# Tuning an antibody against an HPr family protein

The target was an HPr family phosphocarrier protein from the bacterium Priestia.

Target sequence: MSNIVSFNLAGSRLTLKEMTYLYKLTKTHGCKIFFYKDLEICNVAELTKLVPFTLTAKKTQETYVVVEGEDISAVTDKVSKLLEKQEQLASI

The binder was an antibody Fv, starting from: VH: QVQLVQSGAEVKKPGASVKVSCKASGYTSLIYLDNWMRQAPGQGLEWMGWIAGVVGQTKYADKFQGRVTFTLDTSISTAYMELSRLRSDDTAVYYCARLGLVEPIEEYWGQGTLVTVSS VL: DVVMTQSPLSLPVTLGQPASISCRSSQSLLSSDGNTLLHWYLQKPGQSPQLLIYKVSNRASGVPDRFSGSGSGTDFTLKISRVEAEDVGVYYCMQSLGGRGTFGQGTKLEIK

Structure prediction before any mutation:
């Protein structure tokens, strides 16, 4: 049975290193990760499409990272920590 | 085979509310949205909005804002549309349509639910 | 709101002949992602609508290649290269810019 978890980016923008990290999680954990924006999604495995997809996101758009897979608790913990760190850096 | 089955026809008085259900079967993706449309007798299609349960988002057409609510029960794969303060010009066939967000793009429509509002 | 205008509203066609339906929007349908968010639907008699073409020119699954879409900006066209009896129905263009939908008035295609 597949499971799904989504994370609101809350205006944060992922760096290339962070996008590459998510790509590697899909390979090491056998899950799918998508970037979602305004009814459009981009599979993280398609890095050449993901970078422009994320760069065109407006600050007013609600953007998300979506994790789908059979046993995703370890992946979702890693994604949660990645986004928690980014949220801290964005605080003033 | 994917199938969207909507609840049966309803007759309502002005000022009442109606709740239409839309149950999907045979659909296995978790990444979708459910659109709602209506079609008054002899008229064209009118978009009412959508719900995207994967990200907890809804969008309502301005005309219906404040009168319509979409919900989704993922445990039974059933979407709901509730329209309040009904008027006679709300008489229409109401459709749900499920749009898969992952390529290849597929969209499945329910059979429609006639809602008649009359005094 | 984006206004969608179709022409013609009624289209009688001889079986086997081509058909063309025009759709015009009140503003550009080009999104910031580079996608043009114009779609075509067909509602056959007594049936629910079905997606025919999405994002101007992409045929939905199971749609015959005699259907094609084109256009950009505000002007769009649906073409049927050779009309068949099963093509009868009402055709709608629909835009989805900003996640908000608007249908055109519909074009009723009939075999004459």
């Amino acid at each position: 049975m597949s499971n799904i978890v989504s994370f609101n980016l809350a205006g944060s923008r992922l760096t290339l290193k962070e996008m590459t990290y998510l790509y590697k999680l899909t390979k090491t954990h056998g899950c799918k990760i998508f970037f979602y924006k305004d009814l459009e999604i981009c599979n993280v495995a398609e890095l050449t499409k993901l970078v422009p997809f994320t760069l065109t996101a407006k600050k007013t758009q609600e953007t998300y990272v979506v994790v789908e897979g059979e046993d995703i608790s370890a992946v979702t913990d890693k994604v949660s920590k990645l986004l928690e760190k980014q949220e801290q850096l964005a605080s003033i | 085979q994917v199938q969207l089955v909507q609840s049966g026809a309803e007759v309502k008085k002005p000022g009442a509310s109606v709740k239409v259900s839309c149950k999907a079967s045979g659909y296995t993706s978790l990444i979708y949205l459910d659109n709602w449309m209506r079609q008054a007798p002899g008229q064209g299609l009118e978009w009412m909005g959508w719900i995207a349960g994967v990200v907890g988002q809804t969008k309502y057409a301005d005309k219906f804002q404040g009168r319509v609510t979409f919900t989704l029960d993922t445990s039974i794969s059933t979407a709901y549309m509730e329209l309040s303060r009904l008027r006679s010009d709300d008489t229409a066939v109401y459709y749900c349509a499920r749009l898969g967000l992952v390529e290849p793009i597929e969209e499945y429509w329910g059979q429609g639910t006639l809602v008649t509002v009359s005094s | 709101d984006v206004v969608m205008t179709q022409s013609p509203l009624s289209l009688p066609v001889t079986l086997g002949q081509p058909a063309s339906i025009s759709c015009r929007s009140s503003q550009s349908l080009l999104s910031s992602d580079g996608n043009t968010l114009l779609h075509w639907y067909l509602q056959k008699p007594g049936q629910s609508p079905q997606l025919l073409i999405y994002k101007v020119s992409n045929r939905a699954s199971g749609v015959p290649d005699r259907f094609s879409g084109s256009g950009s900006g505000t002007d769009f066209t649906l073409k049927i290269s050779r009309v068949e009896a099963e093509d009868v129905g009402v055709y709608y263009c629909m835009q989805s810019l900003g996640g908000r939908g608007t249908f055109g008035q519909g074009t009723k295609l009939e075999i004459k």

The site lay mostly on the target's strands, where Ile4, Phe34, Tyr36, Ile41, Tyr64 and Val66 offered a largely hydrophobic surface. Alongside ran a stretch of mixed chemistry, made up of Lys37, Asp38, Leu39 and Glu40, and a helix carrying Phe53 and Thr56.

Binder residues carry the prefix H: or L: for the heavy or light chain, and target residues have none. Numbering runs sequentially along each chain. Each mutant was compared with the parent, meaning the best design up to that point. All structures were modeled, so every effect on binding is a prediction rather than a measurement.

## 1. H:Gln57→Leu

The H:Gln57→Leu mutant was predicted to bind far more weakly than the parent. In CDR-H2, the glutamine had hydrogen-bonded to Tyr36 and rested against Tyr64. With leucine, no reliable binding pose emerged. Leucine is similar in size but lacks the amide, so a polar partner probably suited these tyrosines better.

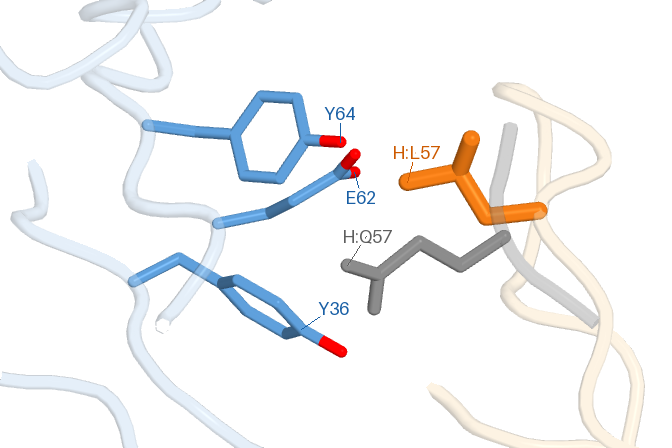
H:Gln57→Leu laid onto the parent's pose, with the old side chain gray, the new one orange, and target residues Tyr36, Glu62 and Tyr64 blue. Here and below, any dashes link polar atoms that lie close in one sampled model; some don't hold up in repeat predictions, and the text doesn't count them.

## 2. H:Leu30→Gln

With H:Leu30→Gln in CDR-H1, predicted binding was enhanced. Leucine had leaned on Asn3 and Ile4. Glutamine kept the Ile4 contact and added a hydrogen bond to the backbone of Ser2, a likely source of the gain. Elsewhere, the backbone of H:Val55 bonded to Gln88, and H:Gln57 switched its hydrogen bond from Tyr36 to Tyr64. This mutant became the parent.

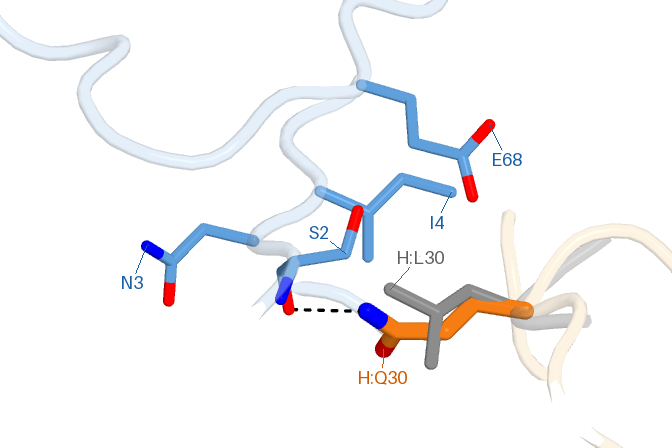
H:Leu30→Gln beside target residues Ser2, Asn3, Ile4 and Glu68.

## 3. H:Leu101→Glu

H:Leu101→Glu was highly detrimental to predicted binding. This CDR-H3 leucine had packed against Tyr36, and the glutamate mutant could not be placed on the target with confidence. Burying a carboxylate against an aromatic ring means stripping away its water with little in return, which may explain the loss.

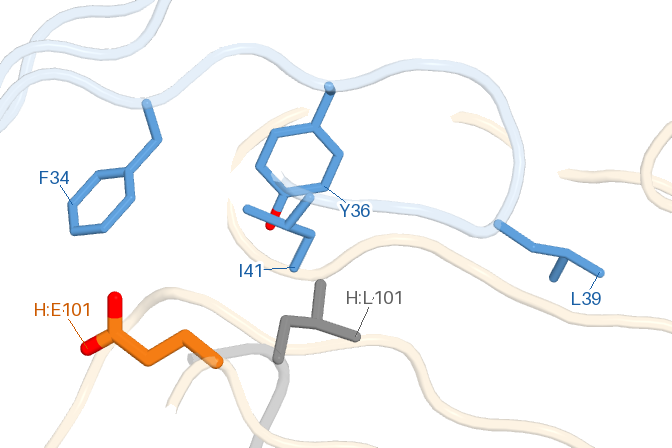
H:Leu101→Glu with the target's Phe34, Tyr36, Leu39 and Ile41.

## 4. H:Leu101→Gly

For H:Leu101→Gly, the computed change in binding was a large decrease. Again there was no trustworthy pose. Glycine added no charge but removed the side chain that had touched Tyr36, and it may have loosened the loop. Together with the glutamate result, this suggested that the leucine's hydrophobic bulk mattered.

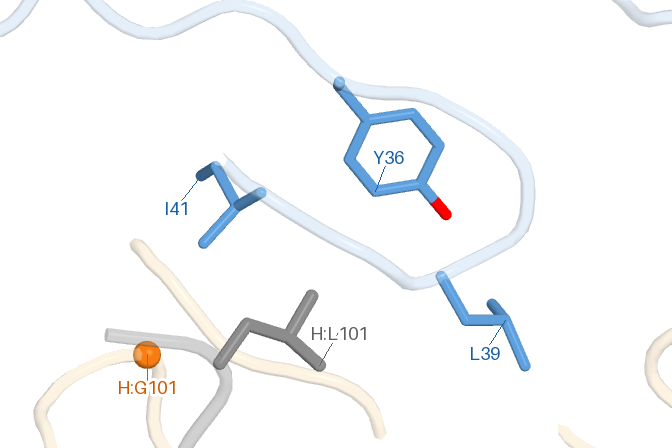
H:Leu101→Gly laid onto the parent's pose, near the target's Tyr36, Leu39 and Ile41.

## 5. L:Ser32→Phe + L:Asn35→Lys + L:Leu37→Arg

Within CDR-L1, L:Ser32→Phe + L:Asn35→Lys + L:Leu37→Arg had a roughly neutral influence on predicted binding. The original residues had only grazed the target. Arginine formed a salt bridge with Glu40, but phenylalanine merely brushed Thr56, lysine found no lasting partner, and H:Val55 lost its bond to Gln88. Surface salt bridges compete with water and often add little, as may have happened here. The parent was kept.

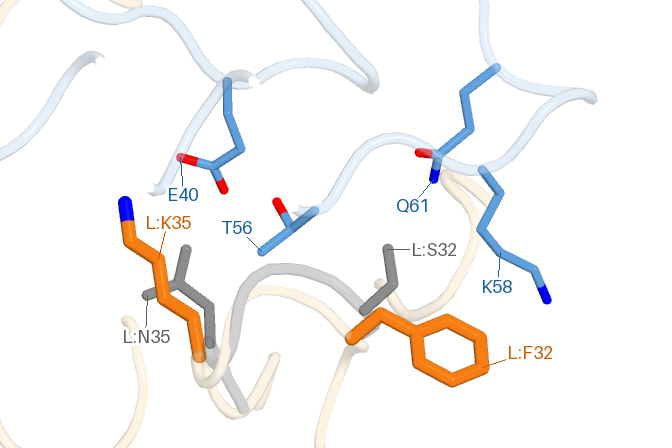
L:Ser32→Phe and L:Asn35→Lys with the target's Glu40, Thr56, Lys58 and Gln61.

## 6. H:Leu33→Lys

H:Leu33→Lys was expected to make a much poorer binder than the parent. The CDR-H1 leucine had sat against Leu39, a target loop residue also contacted by H:Trp50. The mutant gave no dependable pose, plausibly because a long, charged side chain disrupted this hydrophobic cluster.

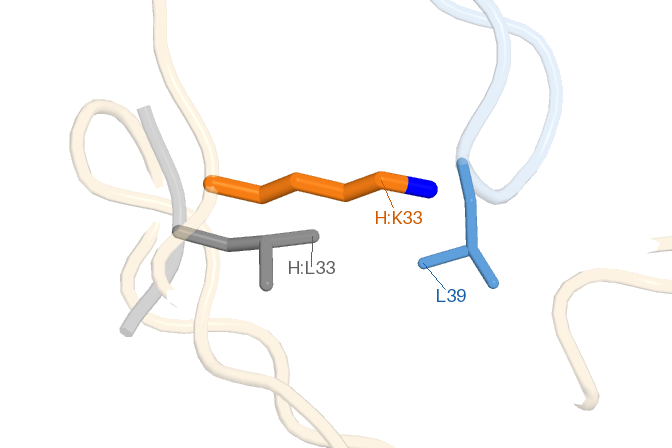
H:Leu33→Lys next to the target's Leu39.

## 7. H:Leu33→Trp + L:Asp33→Tyr + L:Gly99→Asp

The H:Leu33→Trp + L:Asp33→Tyr + L:Gly99→Asp mutant was predicted to bind far more weakly than the parent. Its pose was too uncertain to read new contacts from. Tryptophan may have crowded Leu39, and the new aspartate in CDR-L3 put a charge where glycine had skimmed that same residue. Tyrosine added bulk at a position that had lightly touched Glu40 and Phe53. No single substitution could be blamed.

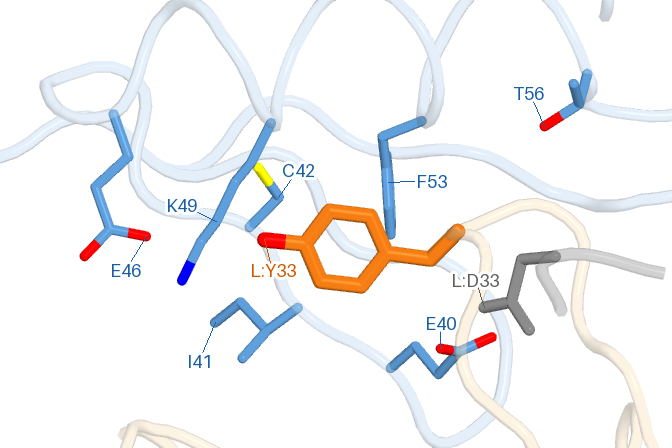
L:Asp33→Tyr among target residues including Glu40, Cys42, Phe53 and Thr56.

## 8. H:Leu33→Val + L:Ser32→Asp + L:Asp33→Leu

With H:Leu33→Val + L:Ser32→Asp + L:Asp33→Leu, modeled binding improved. The smaller H:Val33 still reached Leu39, while the formerly marginal light-chain positions became engaged. L:Asp32 made a salt bridge with Lys37 and a hydrogen bond to Thr56, and L:Leu33 settled against Glu40, Cys42 and Phe53. In effect, a negative charge moved away from the acidic Glu40 and paired with a lysine.

Elsewhere, H:Lys59 gained a salt bridge with Asp38, and H:Leu101 spread onto Leu39 and Ile41. The L:Lys55 salt bridge to Glu40 disappeared, as did the hydrogen bonds from H:Val55 to Gln88 and from H:Gln57 to Tyr64. Credit could not be divided among the substitutions, and all three passed into the new parent.

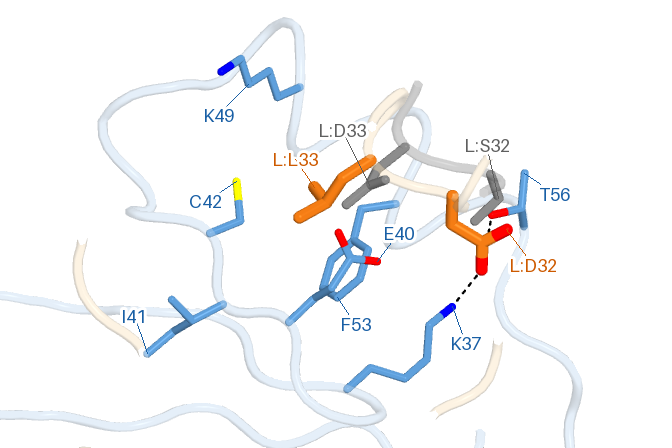
L:Asp33→Leu and L:Ser32→Asp, with the old binder laid onto the new pose, near the target's Lys37, Glu40, Cys42, Phe53 and Thr56.

## 9. H:Val55→Tyr

H:Val55→Tyr in CDR-H2 was detrimental to predicted binding. Valine had nestled against Tyr36 and Tyr64. Tyrosine kept Tyr64, reached Asn8 and hydrogen-bonded to Gln88, but it gave up Tyr36, and neighboring H:Val54 lost its backbone hydrogen bond to Ser6. The new contacts were apparently worth less than those they replaced.

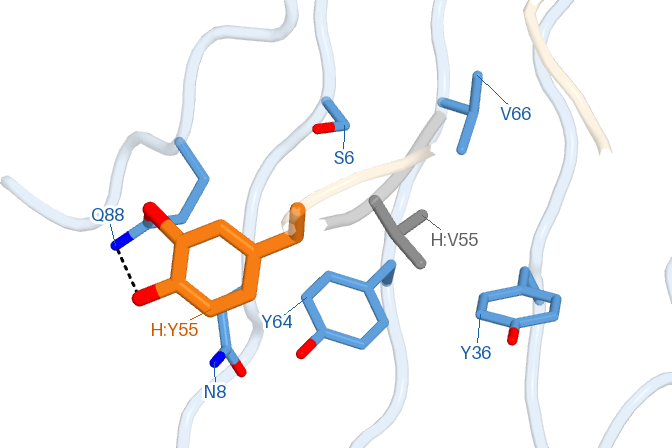
H:Val55→Tyr with the target's Ser6, Asn8, Tyr36, Tyr64, Val66 and Gln88.

## 10. H:Gln30→Phe + L:Gly98→Asn + L:Gly99→His

H:Gln30→Phe + L:Gly98→Asn + L:Gly99→His strongly disfavored binding in the prediction. Phenylalanine lay against Asn3 and Ile4, as the original leucine had, and its backbone bonded to Glu68, but the hydrogen bonding to Ser2 was gone. In CDR-L3, asparagine made no stable contact, while histidine pressed against Asp38, which lost its salt bridge with H:Lys59. CDR-L1 also lost some packing against Cys42 and Glu40. The damage could have come from either chain.

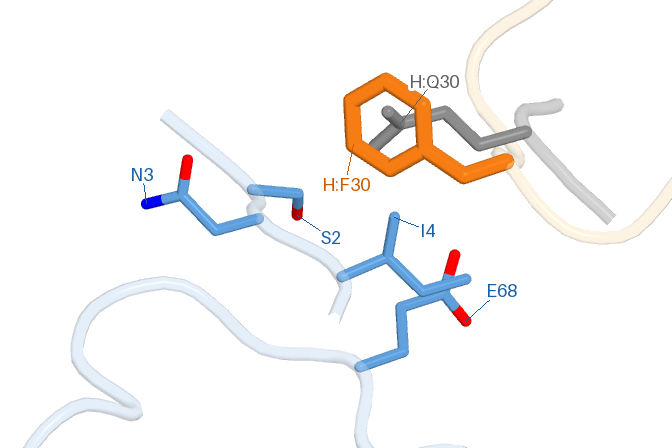
H:Gln30→Phe beside the target's Ser2, Asn3, Ile4 and Glu68.

## 11. H:Val33→Ile + L:Leu37→Val + L:Gly99→Glu

For H:Val33→Ile + L:Leu37→Val + L:Gly99→Glu, computed binding decreased. Isoleucine preserved the Leu39 contact, but the shorter L:Val37 scarcely reached Glu40, and L:Glu99 brought a negative charge close to Asp38. The H:Lys59 salt bridge broke again, and H:Leu101 slipped off Leu39. Charge repulsion was a plausible contributor, though it was not tested alone.

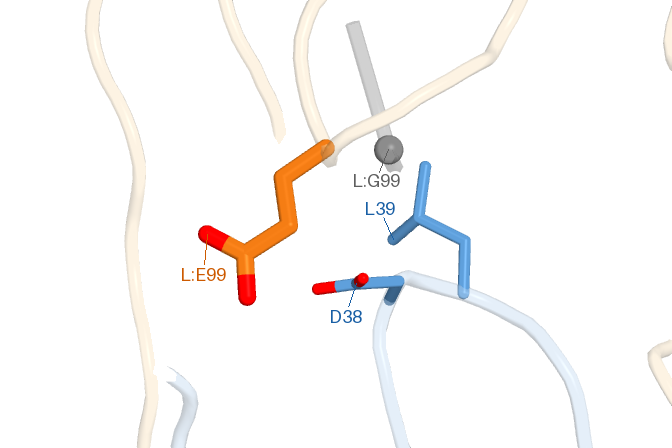
L:Gly99→Glu with the target's Asp38 and Leu39.

## 12. H:Ile31→Asp

H:Ile31→Asp in CDR-H1 was expected to give a far poorer binder than the parent. Isoleucine had covered Ile4 and Phe34. Aspartate lost that packing and sat near the similarly charged Glu68, probably paying a penalty on both counts. The disruption spread, as H:Gln30 lost its bond to the Ser2 backbone and H:Val102 came away from Phe34.

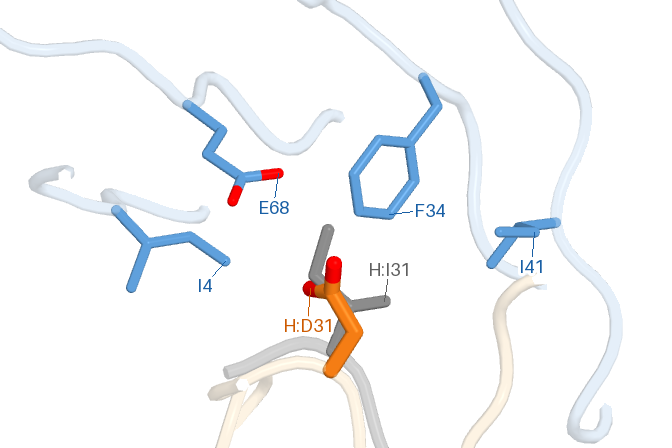
H:Ile31→Asp among the target's Ile4, Phe34, Ile41 and Glu68.

## 13. L:Leu33→Trp

The L:Leu33→Trp mutant and the parent were predicted to bind about equally well. Tryptophan retained leucine's contacts with Glu40, Cys42 and Phe53 and extended to Phe35, Tyr36, Lys37 and Ile41. The contacts did not explain why this wider footprint brought no gain. Leucine stayed.

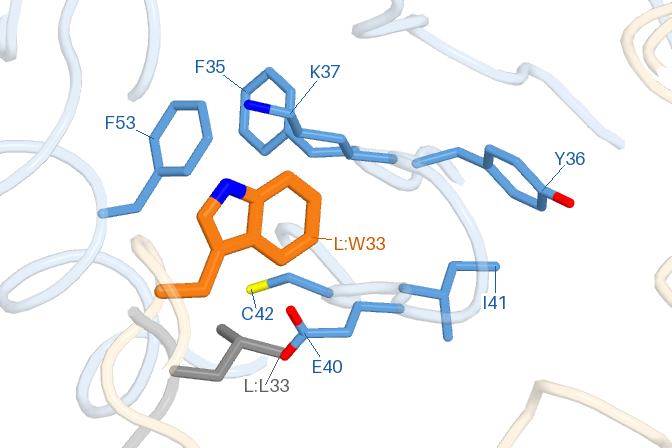
L:Leu33→Trp with target residues including Phe35, Lys37, Glu40, Cys42 and Phe53.

## 14. H:Val54→Phe

With H:Val54→Phe in CDR-H2, predicted binding was enhanced. Phenylalanine preserved valine's packing against Ile4 and Val66 and its backbone hydrogen bond to Ser6, and it also reached Tyr36. The ring likely filled spare room on the hydrophobic strand surface. Unlike the tyrosine tried next door, it added contact without sacrificing any. This mutant became the parent.

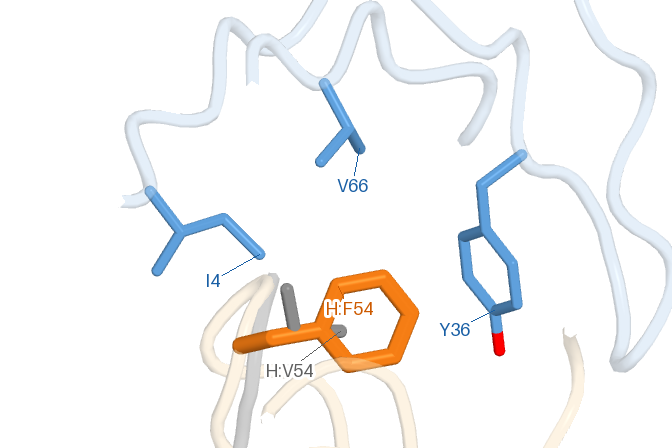
H:Val54→Phe beside the target's Ile4, Tyr36 and Val66.

## 15. L:Gly98→Arg

L:Gly98→Arg in CDR-L3 was about neutral for predicted binding. Despite its complementary charge, arginine only brushed Asp38, as glycine had, and formed no salt bridge. Simply being near an opposite charge seemed to be insufficient, and the substitution was not kept.

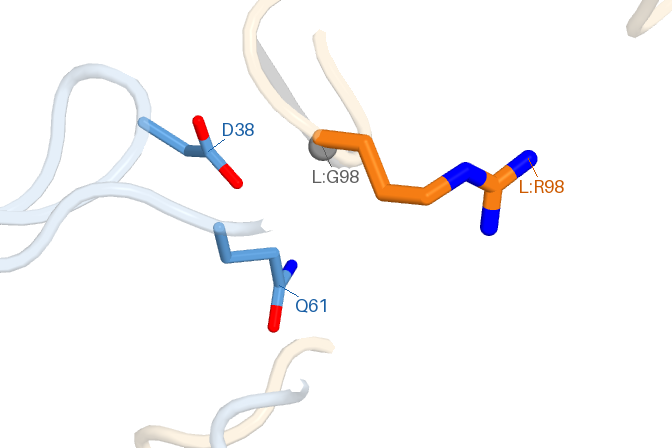
L:Gly98→Arg with the target's Asp38 and Gln61.

## 16. H:Phe54→Val + L:Asn35→Leu + L:Gly99→Phe

H:Phe54→Val + L:Asn35→Leu + L:Gly99→Phe strongly disfavored modeled binding. Returning to valine removed that position's contact with Tyr36. L:Leu35 traded a hydrogen bond to Glu40 for packing, and L:Phe99 lay against Asp38 and Leu39.

The H:Lys59 salt bridge was lost, along with hydrogen bonds from L:Ser31 to Glu40 and from L:Asp32 to Thr56. New contacts, including a restored L:Lys55 salt bridge to Glu40, did not compensate. H:Val54 had already compared unfavorably with phenylalanine, so the reversion probably explained part of the drop.

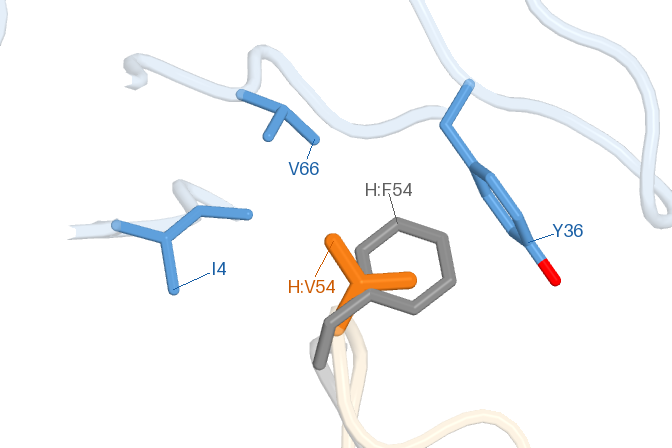
H:Phe54→Val beside the target's Ile4, Tyr36 and Val66.

## The best design

Mutant 14 was the best overall and was predicted to bind far better than the start, with a confidently modeled interface. It carried H:Leu30→Gln + H:Leu33→Val + H:Val54→Phe + L:Ser32→Asp + L:Asp33→Leu.

Final sequence: VH: QVQLVQSGAEVKKPGASVKVSCKASGYTSQIYVDNWMRQAPGQGLEWMGWIAGFVGQTKYADKFQGRVTFTLDTSISTAYMELSRLRSDDTAVYYCARLGLVEPIEEYWGQGTLVTVSS VL: DVVMTQSPLSLPVTLGQPASISCRSSQSLLSDLGNTLLHWYLQKPGQSPQLLIYKVSNRASGVPDRFSGSGSGTDFTLKISRVEAEDVGVYYCMQSLGGRGTFGQGTKLEIK

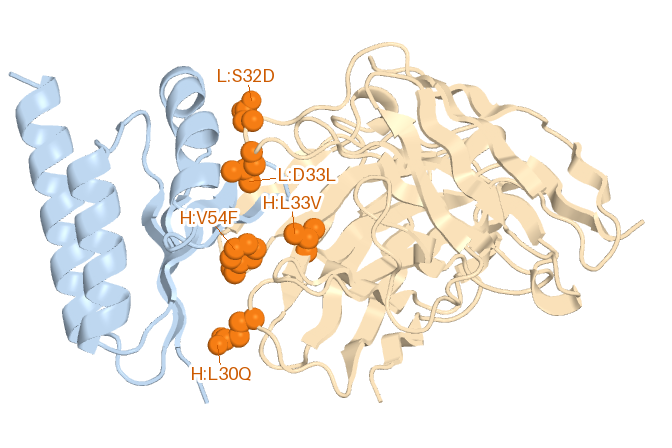
The whole final complex, with the target pale blue, the binder pale orange, and side chains that differ from the start as orange spheres.

## What this target wants from a binder

The predictions favored a hydrophobic center supplied by the heavy chain. H:Ile31 covered Ile4, Phe34 and Ile41, with H:Val102 joining it on Phe34, while H:Phe54, H:Val55 and H:Leu101 gathered around Tyr36. H:Val33 and H:Trp50 held Leu39. The preferred size depended on the position, since an aromatic ring helped at H:54 but valine outperformed tyrosine at H:55.

Around that center, the models favored polar partners, with H:Gln30 bonding to Ser2 and H:Gln57 to Tyr36 and Glu62. The best design also paired L:Asp32 with Lys37 and H:Lys59 with Asp38, although neither pairing was tested alone. At L:33, leucine and tryptophan served about equally well against Cys42 and Phe53.

The predictions argued against putting charges into the hydrophobic contacts at H:31, H:33 and H:101, removing the H:101 side chain, or replacing the H:57 amide with leucine. L:Gly99 also seemed best left alone. It was only ever changed alongside other residues, but every such mutant fared worse, and each one with a readable pose had lost the salt bridge between H:Lys59 and Asp38.